Student: The target is a Bet v I/Major latex protein domain-containing protein from fabids: MALKGKLESVLELKSSPEKFLNPWKEQAHQVPNHSPTNIQGVHVHEGDWVTAGSIKVWNYTIDGRAEVFKEKIVFDDEKKILSIVGLEGDLFKIYKVYTVSWELKPKSQGSLAKVTL

The starting nanobody, numbered sequentially, is: QVQLVESGGGPVEAGGSLRLSCAASGRISSSYLLAWFRQAPGKEREFLSVLFDLFGLISIADSVKGRFTMSRDPAKITVYLQMNGLKPEDTAVYYCAASLFFIFFLFLFLEHGFDWGQGTQVTVSS

Here is the predicted structure of the unmutated complex.
């Protein structure tokens, strides 16, 4: 995947946009139950688990590092775009700004995910 | 803990082929995706390929598309990187990496979001 200023990637998926996005949109509170060693917890800082603009805090361990990441989601169900806007966390020791946008487009079989960092 | 052990590296002549293997063990599950990266001397780690069965996600970097193929043995927790048409520029330590899907969704291909193996050296001579 060639870079064009901002980091962009296009991923091919066999799943539909809804199947790919729904776990993130609706089931984040269940993620620690599936991998408690790596995700110690997720909690709602402001709002709720499903409403766009709500703020969640993740406590996680990757490669021996225990870290924190605070984010809010913005989603457009019509266009199938989900954006994760980083607010605070250990990641900001490396980056000044962090926003990930996932744009899903259906295909006859599966979907394409365009992701911009 | 997830443990990743790479094998299959070594010296090879230009134009040759190698197949790398990564054995994943520990608390790995269907919620993990697996990836290959490489790091040439004096350079940053470079993403090569990723595989995640749950959504049928497979991607390979443009720099190696057509020459490298990632695959997996569904009966084992083992992934492979088939490398054909090797060039001296492919000389590097090759790493297997793993990430939970939700972590990948946040951090993508950034090495910050992966658990890492120790690597296997590939040296391509001409």
């Amino acid at each position: 995947m060639a870079l064009k200023g901002k980091l962009e990637s296009v991923l091919e998926l066999k799943s539909s946009p809804e199947k790919f996005l729904n776990p993130w949109k609706e089931q984040a509170h269940q993620v620690p139950n599936h991998s408690p060693t790596n995700i110690q917890g997720v909690h709602v800082h402001e709002g709720d688990w499903v409403t766009a603009g709500s703020i969640k805090v993740w406590n996680y361990t990757i490669d021996g590092r225990a870290e924190v990441f605070k984010e809010k989601i913005v989603f457009d169900d019509e266009k199938k775009i989900l954006s994760i806007v980083g607010l605070e966390g250990d990641l900001f020791k490396i980056y000044k700004v962090y926003t990930v946008s996932w744009e899903l487009k259906p295909k006859s079989q599966g979907s394409l995910a365009k992701v911009t960092l | 803990q997830v443990q990743l052990v790479e094998s299959g590296g070594g010296p090879v002549e230009a134009g040759g082929s190698l197949r790398l293997s990564c054995a994943a063990s520990g608390r790995i599950s269907s919620s993990y995706l697996l990836a290959w990266f490489r790091q040439a001397p004096g350079k940053e780690r470079e993403f090569l390929s990723v595989l995640f069965d749950l959504f049928g996600l497979i991607s390979i970097a443009d720099s190696v598309k057509g020459r490298f193929t990632m695959s997996r043995d569904p009966a084992k927790i083992t992934v492979y990187l088939q490398m054909n048409g090797l060039k001296p520029e492919d000389t590097a330590v090759y790493y297997c990496a793993a990430s939970l899907f939700f972590i990948f969704f946040l951090f993508l291909f950034l090495e910050h979001g992966f658990d890492w193996g120790q690597g296997t050296q590939v040296t391509v001579s001409s």

Tutor: All structures and binding changes here are computed, with no measurement to confirm them.

Student: What does p.His112Arg do? This CDR3 histidine hydrogen-bonds to target Glu67 and rests against Leu91.

Tutor: Predicted binding stays about the same, so histidine remains. Arginine forms a salt bridge with Glu67 but leaves Leu91, perhaps an even trade.

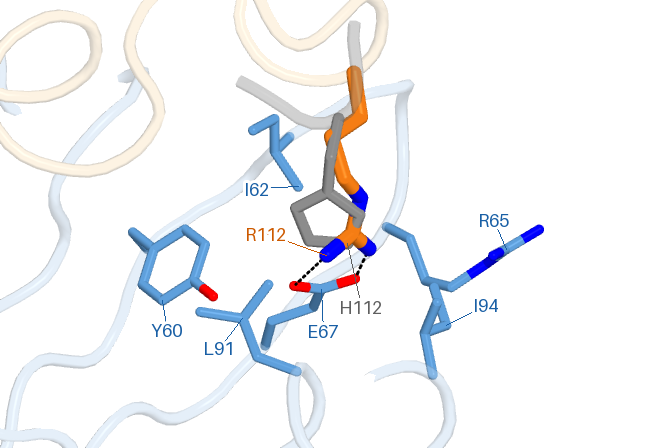
The p.His112Arg site near target Glu67 and Leu91, with the old side chain gray, the new one orange and target residues blue. Here and below, any dashes link polar atoms that lie close in one sampled model; the text follows the consensus of the predictions, so the two can differ.

Student: And p.Tyr32Trp in CDR1, where tyrosine grazes target Ser35 and Asn38?

Tutor: It is expected to make little difference and is dropped. Tryptophan leans on Asn38, but that polar side chain probably offers a larger ring little.

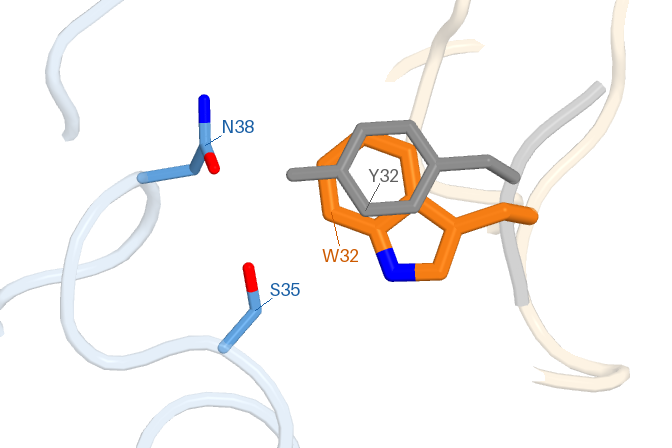
Replacement p.Tyr32Trp beside target Ser35 and Asn38.

Student: In CDR3, Phe109 lies against target Ser9. What about p.Phe109Gln?

Tutor: That is predicted to weaken binding, so the start remains the running best. Glutamine only brushes target Met1 and Leu7, and binder Phe104 loses target Leu11 and Trp102. The ring may help organize the loop.

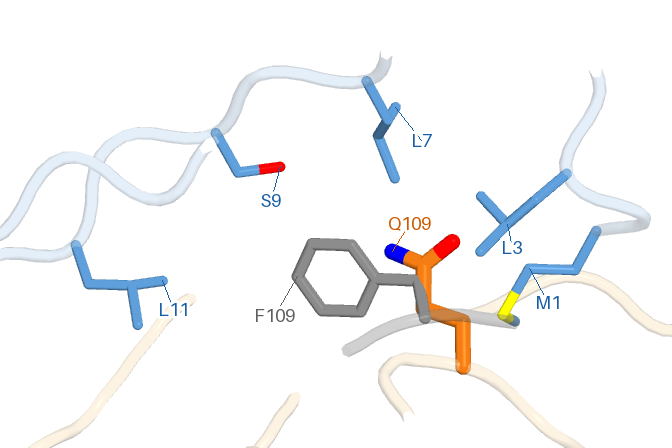
Replacement p.Phe109Gln with target Met1, Leu7 and Ser9.

Student: This round pairs p.Leu54Tyr with p.Phe105Met. In CDR2, Leu54 skims target Lys19; in CDR3, Phe105 nestles among target Phe20, Trp24, Leu82, Ile84 and Trp102.

Tutor: Together they are expected to enhance affinity, giving a new running best. Tyr54 lies along Lys19, with a hydrogen bond involving backbone. Met105 keeps those neighbors except Ile84, and retains a backbone hydrogen bond to Trp102. Added contact or methionine's flexibility could be responsible.

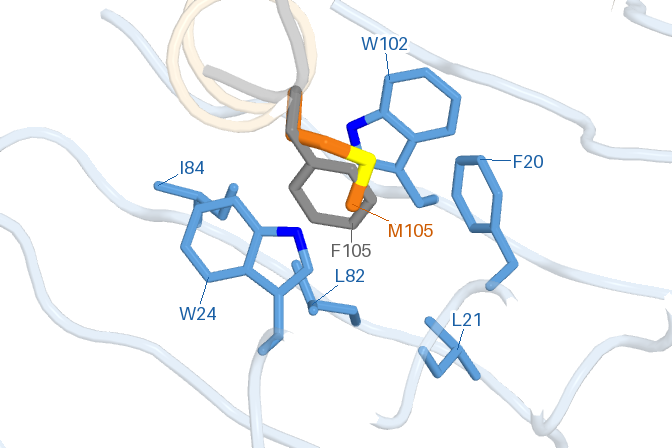
Replacement p.Phe105Met among target Phe20, Trp24, Leu82 and Trp102.

Student: How about p.Phe55Tyr with p.Phe114Leu? Binder Phe55 touches target Ser15, Lys19 and Phe20, its backbone bonding to Lys14 and Ser15. Binder Phe114 hardly reaches target Ile62 and Asp63.

Tutor: The pair is expected to hurt and is discarded. Tyr55 keeps most contacts but loses a hydrogen bond to Ser15, while Leu114 has no lasting partner. Either could be the cause.

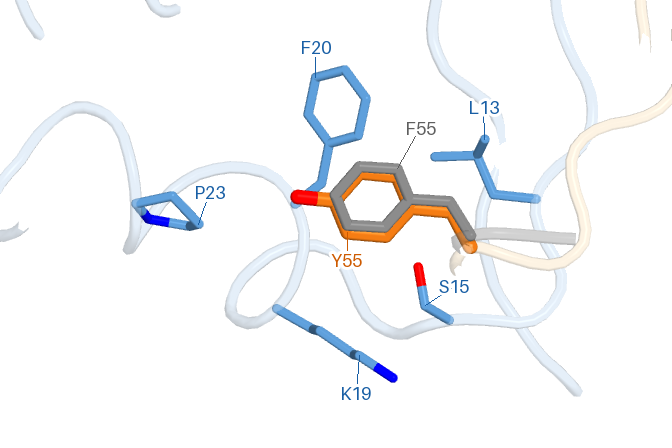
Replacement p.Phe55Tyr near target Ser15, Lys19 and Phe20.

Student: What if p.His112Arg accompanies p.Phe114Tyr? The histidine now contacts target Arg65, Glu67 and Leu91, and Phe114 still grazes Ile62 and Asp63.

Tutor: By the model, this design is less likely to bind, and neither replacement stays. Arg112 pairs with Glu67 but approaches the similarly charged Arg65; Tyr114 makes no stable contact. Arginine alone was neutral earlier, which casts suspicion on position 114, though the background has changed.

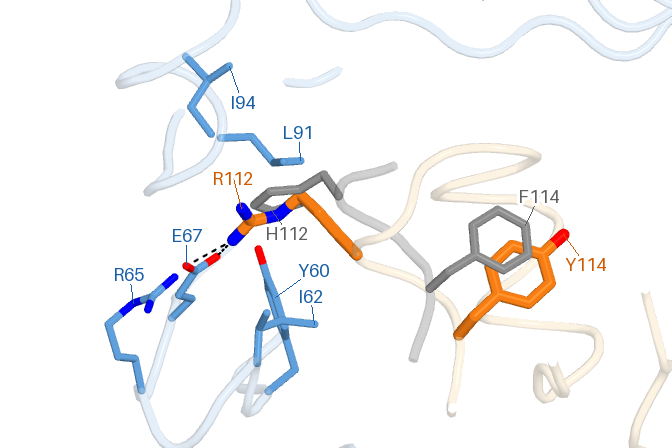
Replacements p.His112Arg and p.Phe114Tyr, with target Arg65, Glu67 and Leu91.

Student: Next come p.Tyr32Ser and p.Leu110Val. The tyrosine hydrogen-bonds to target Asn38, and the CDR3 leucine sits against target Tyr95, Tyr98 and Leu117.

Tutor: They are expected to reduce affinity, so the running best stands. Neither new residue holds on to the target. Both are probably too short, but their effects cannot be separated.

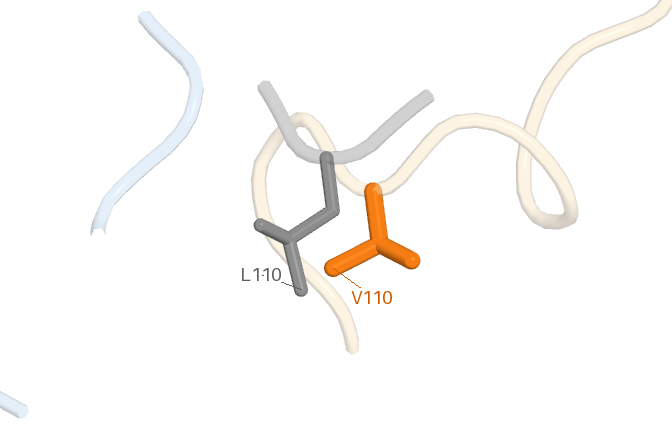
Replacement p.Leu110Val, with the old binder overlaid on the new pose.

Student: Binder Ile103 touches target Ile39 and Tyr60. What happens with p.Ile103Phe?

Tutor: Predicted affinity hardly moves, and isoleucine stays. The ring reaches target Asn38, Tyr60 and Ile62, while binder Leu106 loses target Trp58 and Ile84. Gains and losses seem to cancel.

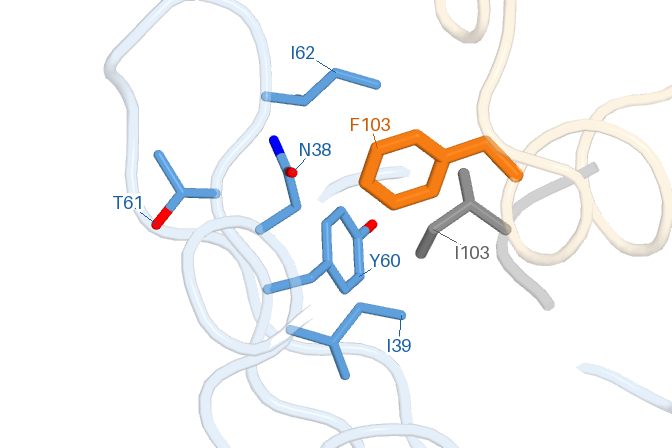
Replacement p.Ile103Phe beside target Asn38, Tyr60 and Ile62.

Student: And p.Leu106Phe? That leucine meets target Trp24, Trp58, Phe69 and Ile84, with a backbone hydrogen bond to Tyr98.

Tutor: No real change in binding is predicted, so leucine is retained. Phenylalanine preserves those contacts and adds target Glu71, but binder Phe107 loses Phe69. Either hydrophobic shape apparently fits.

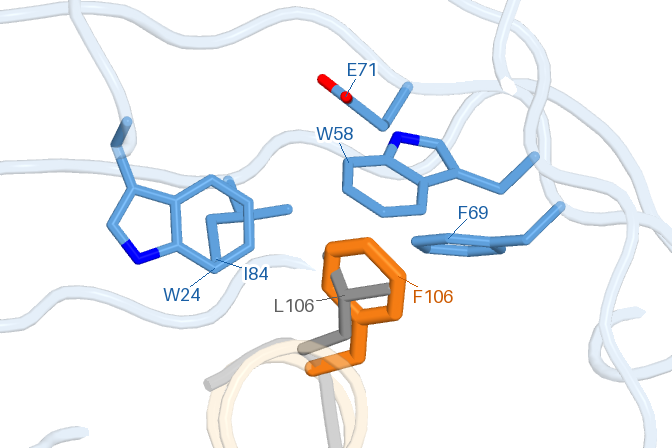
Replacement p.Leu106Phe among target Trp24, Trp58, Phe69 and Ile84.

Student: What about p.Phe102Leu with p.Met105Leu? Binder Phe102 contacts target Pro23, Trp24, Val31 and Trp58; Met105 contacts Phe20, Trp24, Leu82 and Trp102.

Tutor: Binding is predicted to weaken, and both are dropped. Leu102 gains target Gln27 but loses Trp58, Leu105 loses Leu82, and CDR2 gives up hydrogen bonds. Leucine may lack the reach at either site.

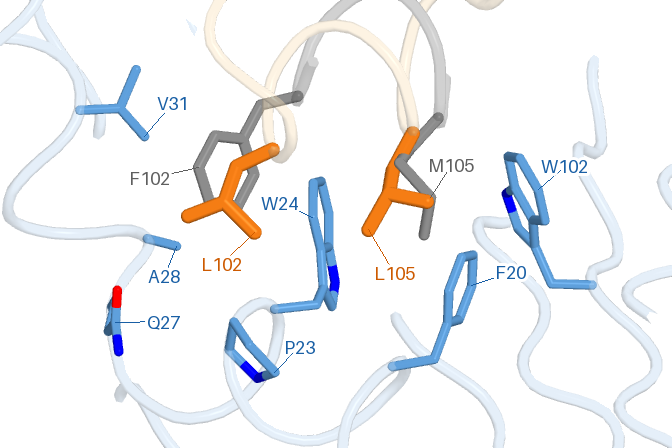
Replacements p.Met105Leu and p.Phe102Leu near target Phe20, Trp24 and Val31.

Student: Binder Phe101 rests on target Phe20. How does p.Phe101Leu fare?

Tutor: It is about as likely to bind, by the model, and is not kept. Leucine touches target Pro23 instead, suggesting that a ring is optional here.

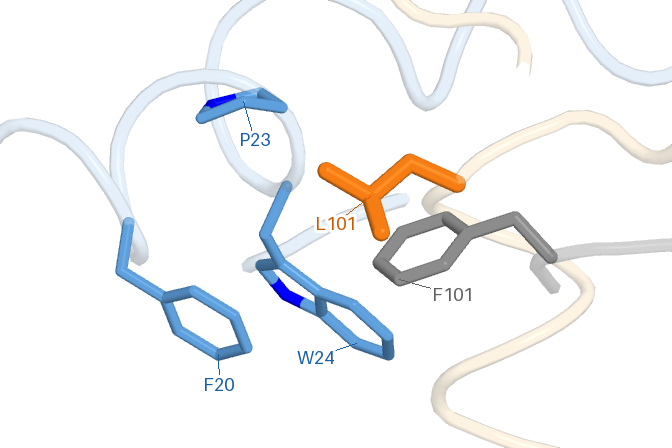
Replacement p.Phe101Leu near target Phe20 and Pro23.

Student: In CDR2, Gly56 shares a backbone hydrogen bond with target Lys14. What does p.Gly56Asp do?

Tutor: It is expected to help, and joins the running best. Aspartate has no steady partner, and binder Phe55 loses its bonds to Lys14 and Ser15. Binder Phe101 gains target Pro23, and Phe102 gains Ala28. The loops may settle differently, but the contacts don't clearly explain the result.

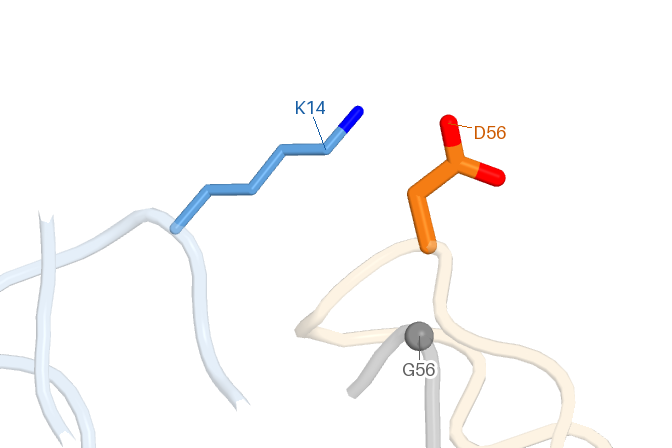
Replacement p.Gly56Asp with target Lys14.

Student: Binder Phe55 now sits against target Leu13 and Phe20. What about p.Phe55Trp?

Tutor: This is predicted to strengthen binding and is carried forward. Tryptophan keeps both contacts, adds target Pro23 and hydrogen-bonds to Ser15. Its broad ring and NH donor plausibly suit a hydrophobic patch with a polar edge. Binder Ser29 also gains hydrogen bonds to target Gln27 and Gln30.

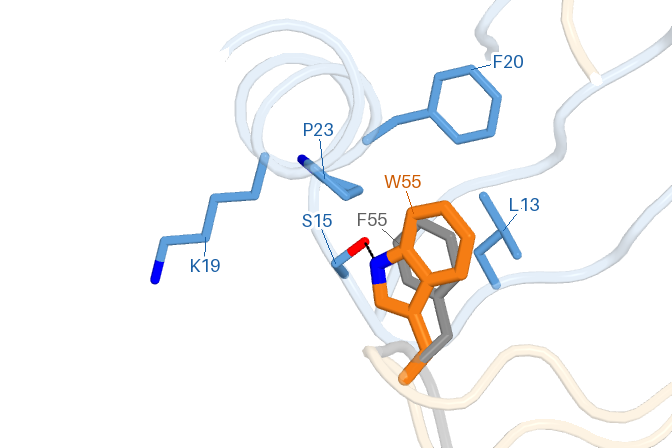
Replacement p.Phe55Trp among target Leu13, Ser15, Phe20 and Pro23.

Student: And p.Leu110Ser, where the leucine now touches target Leu3, Leu91 and Tyr98?

Tutor: Affinity is expected to fall sharply, so leucine stays. Serine loses those contacts, the binder shifts, and CDR1's hydrogen bonds to target Gln27 and Gln30 disappear. Leucine probably acts as a hydrophobic anchor, consistent with the earlier valine pair.

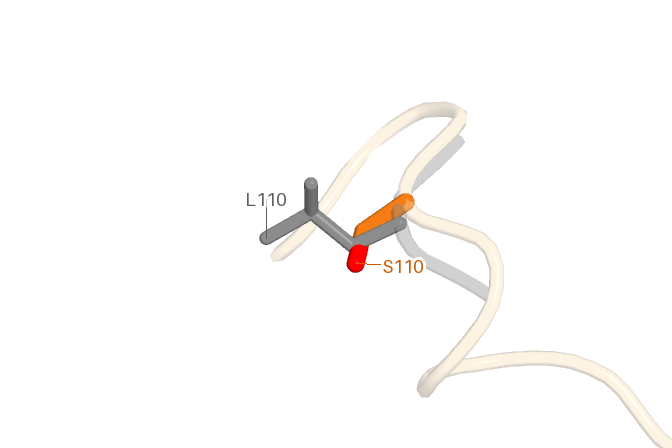
Replacement p.Leu110Ser, with the old binder overlaid on the new pose.

Student: What of p.Met105Phe? The methionine lies among target Phe20, Trp24 and Trp102, its backbone bonding to Trp102.

Tutor: The design is far less likely to bind, by the model, so methionine remains. No reliable pose emerges, leaving no contacts to interpret. Phenylalanine fitted the starting design, so perhaps the altered CDR2 favors an arrangement that needs a flexible side chain here.

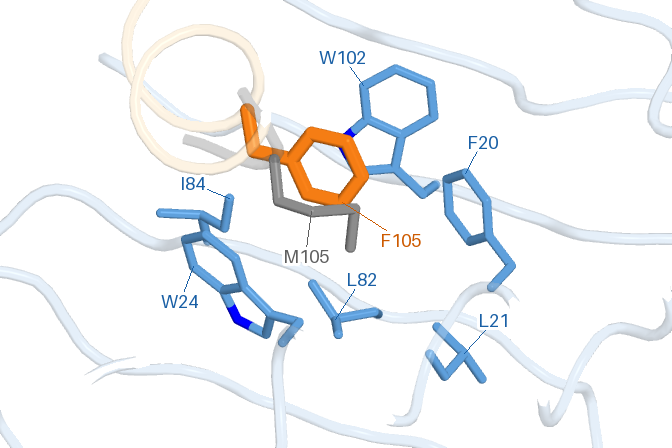
Replacement p.Met105Phe with target Phe20, Trp24 and Trp102.

Student: Which design is best overall?

Tutor: The one carrying p.Leu54Tyr, p.Phe55Trp, p.Gly56Asp and p.Phe105Met. It has a confidently modelled interface and is predicted to bind far better than the start: QVQLVESGGGPVEAGGSLRLSCAASGRISSSYLLAWFRQAPGKEREFLSVLFDYWDLISIADSVKGRFTMSRDPAKITVYLQMNGLKPEDTAVYYCAASLFFIFMLFLFLEHGFDWGQGTQVTVSS

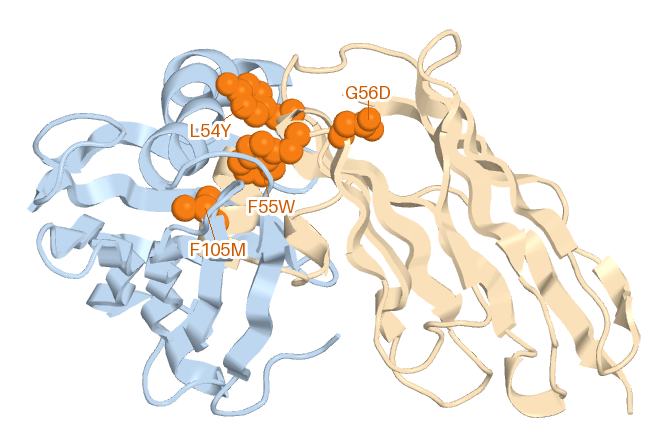
The final complex, with the target pale blue, the binder pale orange and side chains differing from the start as orange spheres.

Student: So what does this target want from a binder?

Tutor: The predictions favor a hydrophobic CDR3, with Phe102, Ile103, Leu106 and Phe107 gathered around target Trp58. In the final setting, they favor flexible methionine at binder position 105, against target Phe20, Trp24 and Trp102, and leucine at 110, against Leu3, Leu91 and Tyr98. In CDR2 they favor tryptophan at 55 and aspartate at 56, with Tyr54 supported only as part of a pair.

Binder positions 101, 103 and 106 tolerate the hydrophobic swaps tried, without predicted gain. The predictions argue against serine at 110, glutamine at 109 and restoring phenylalanine at 105, and more tentatively against replacing Phe114.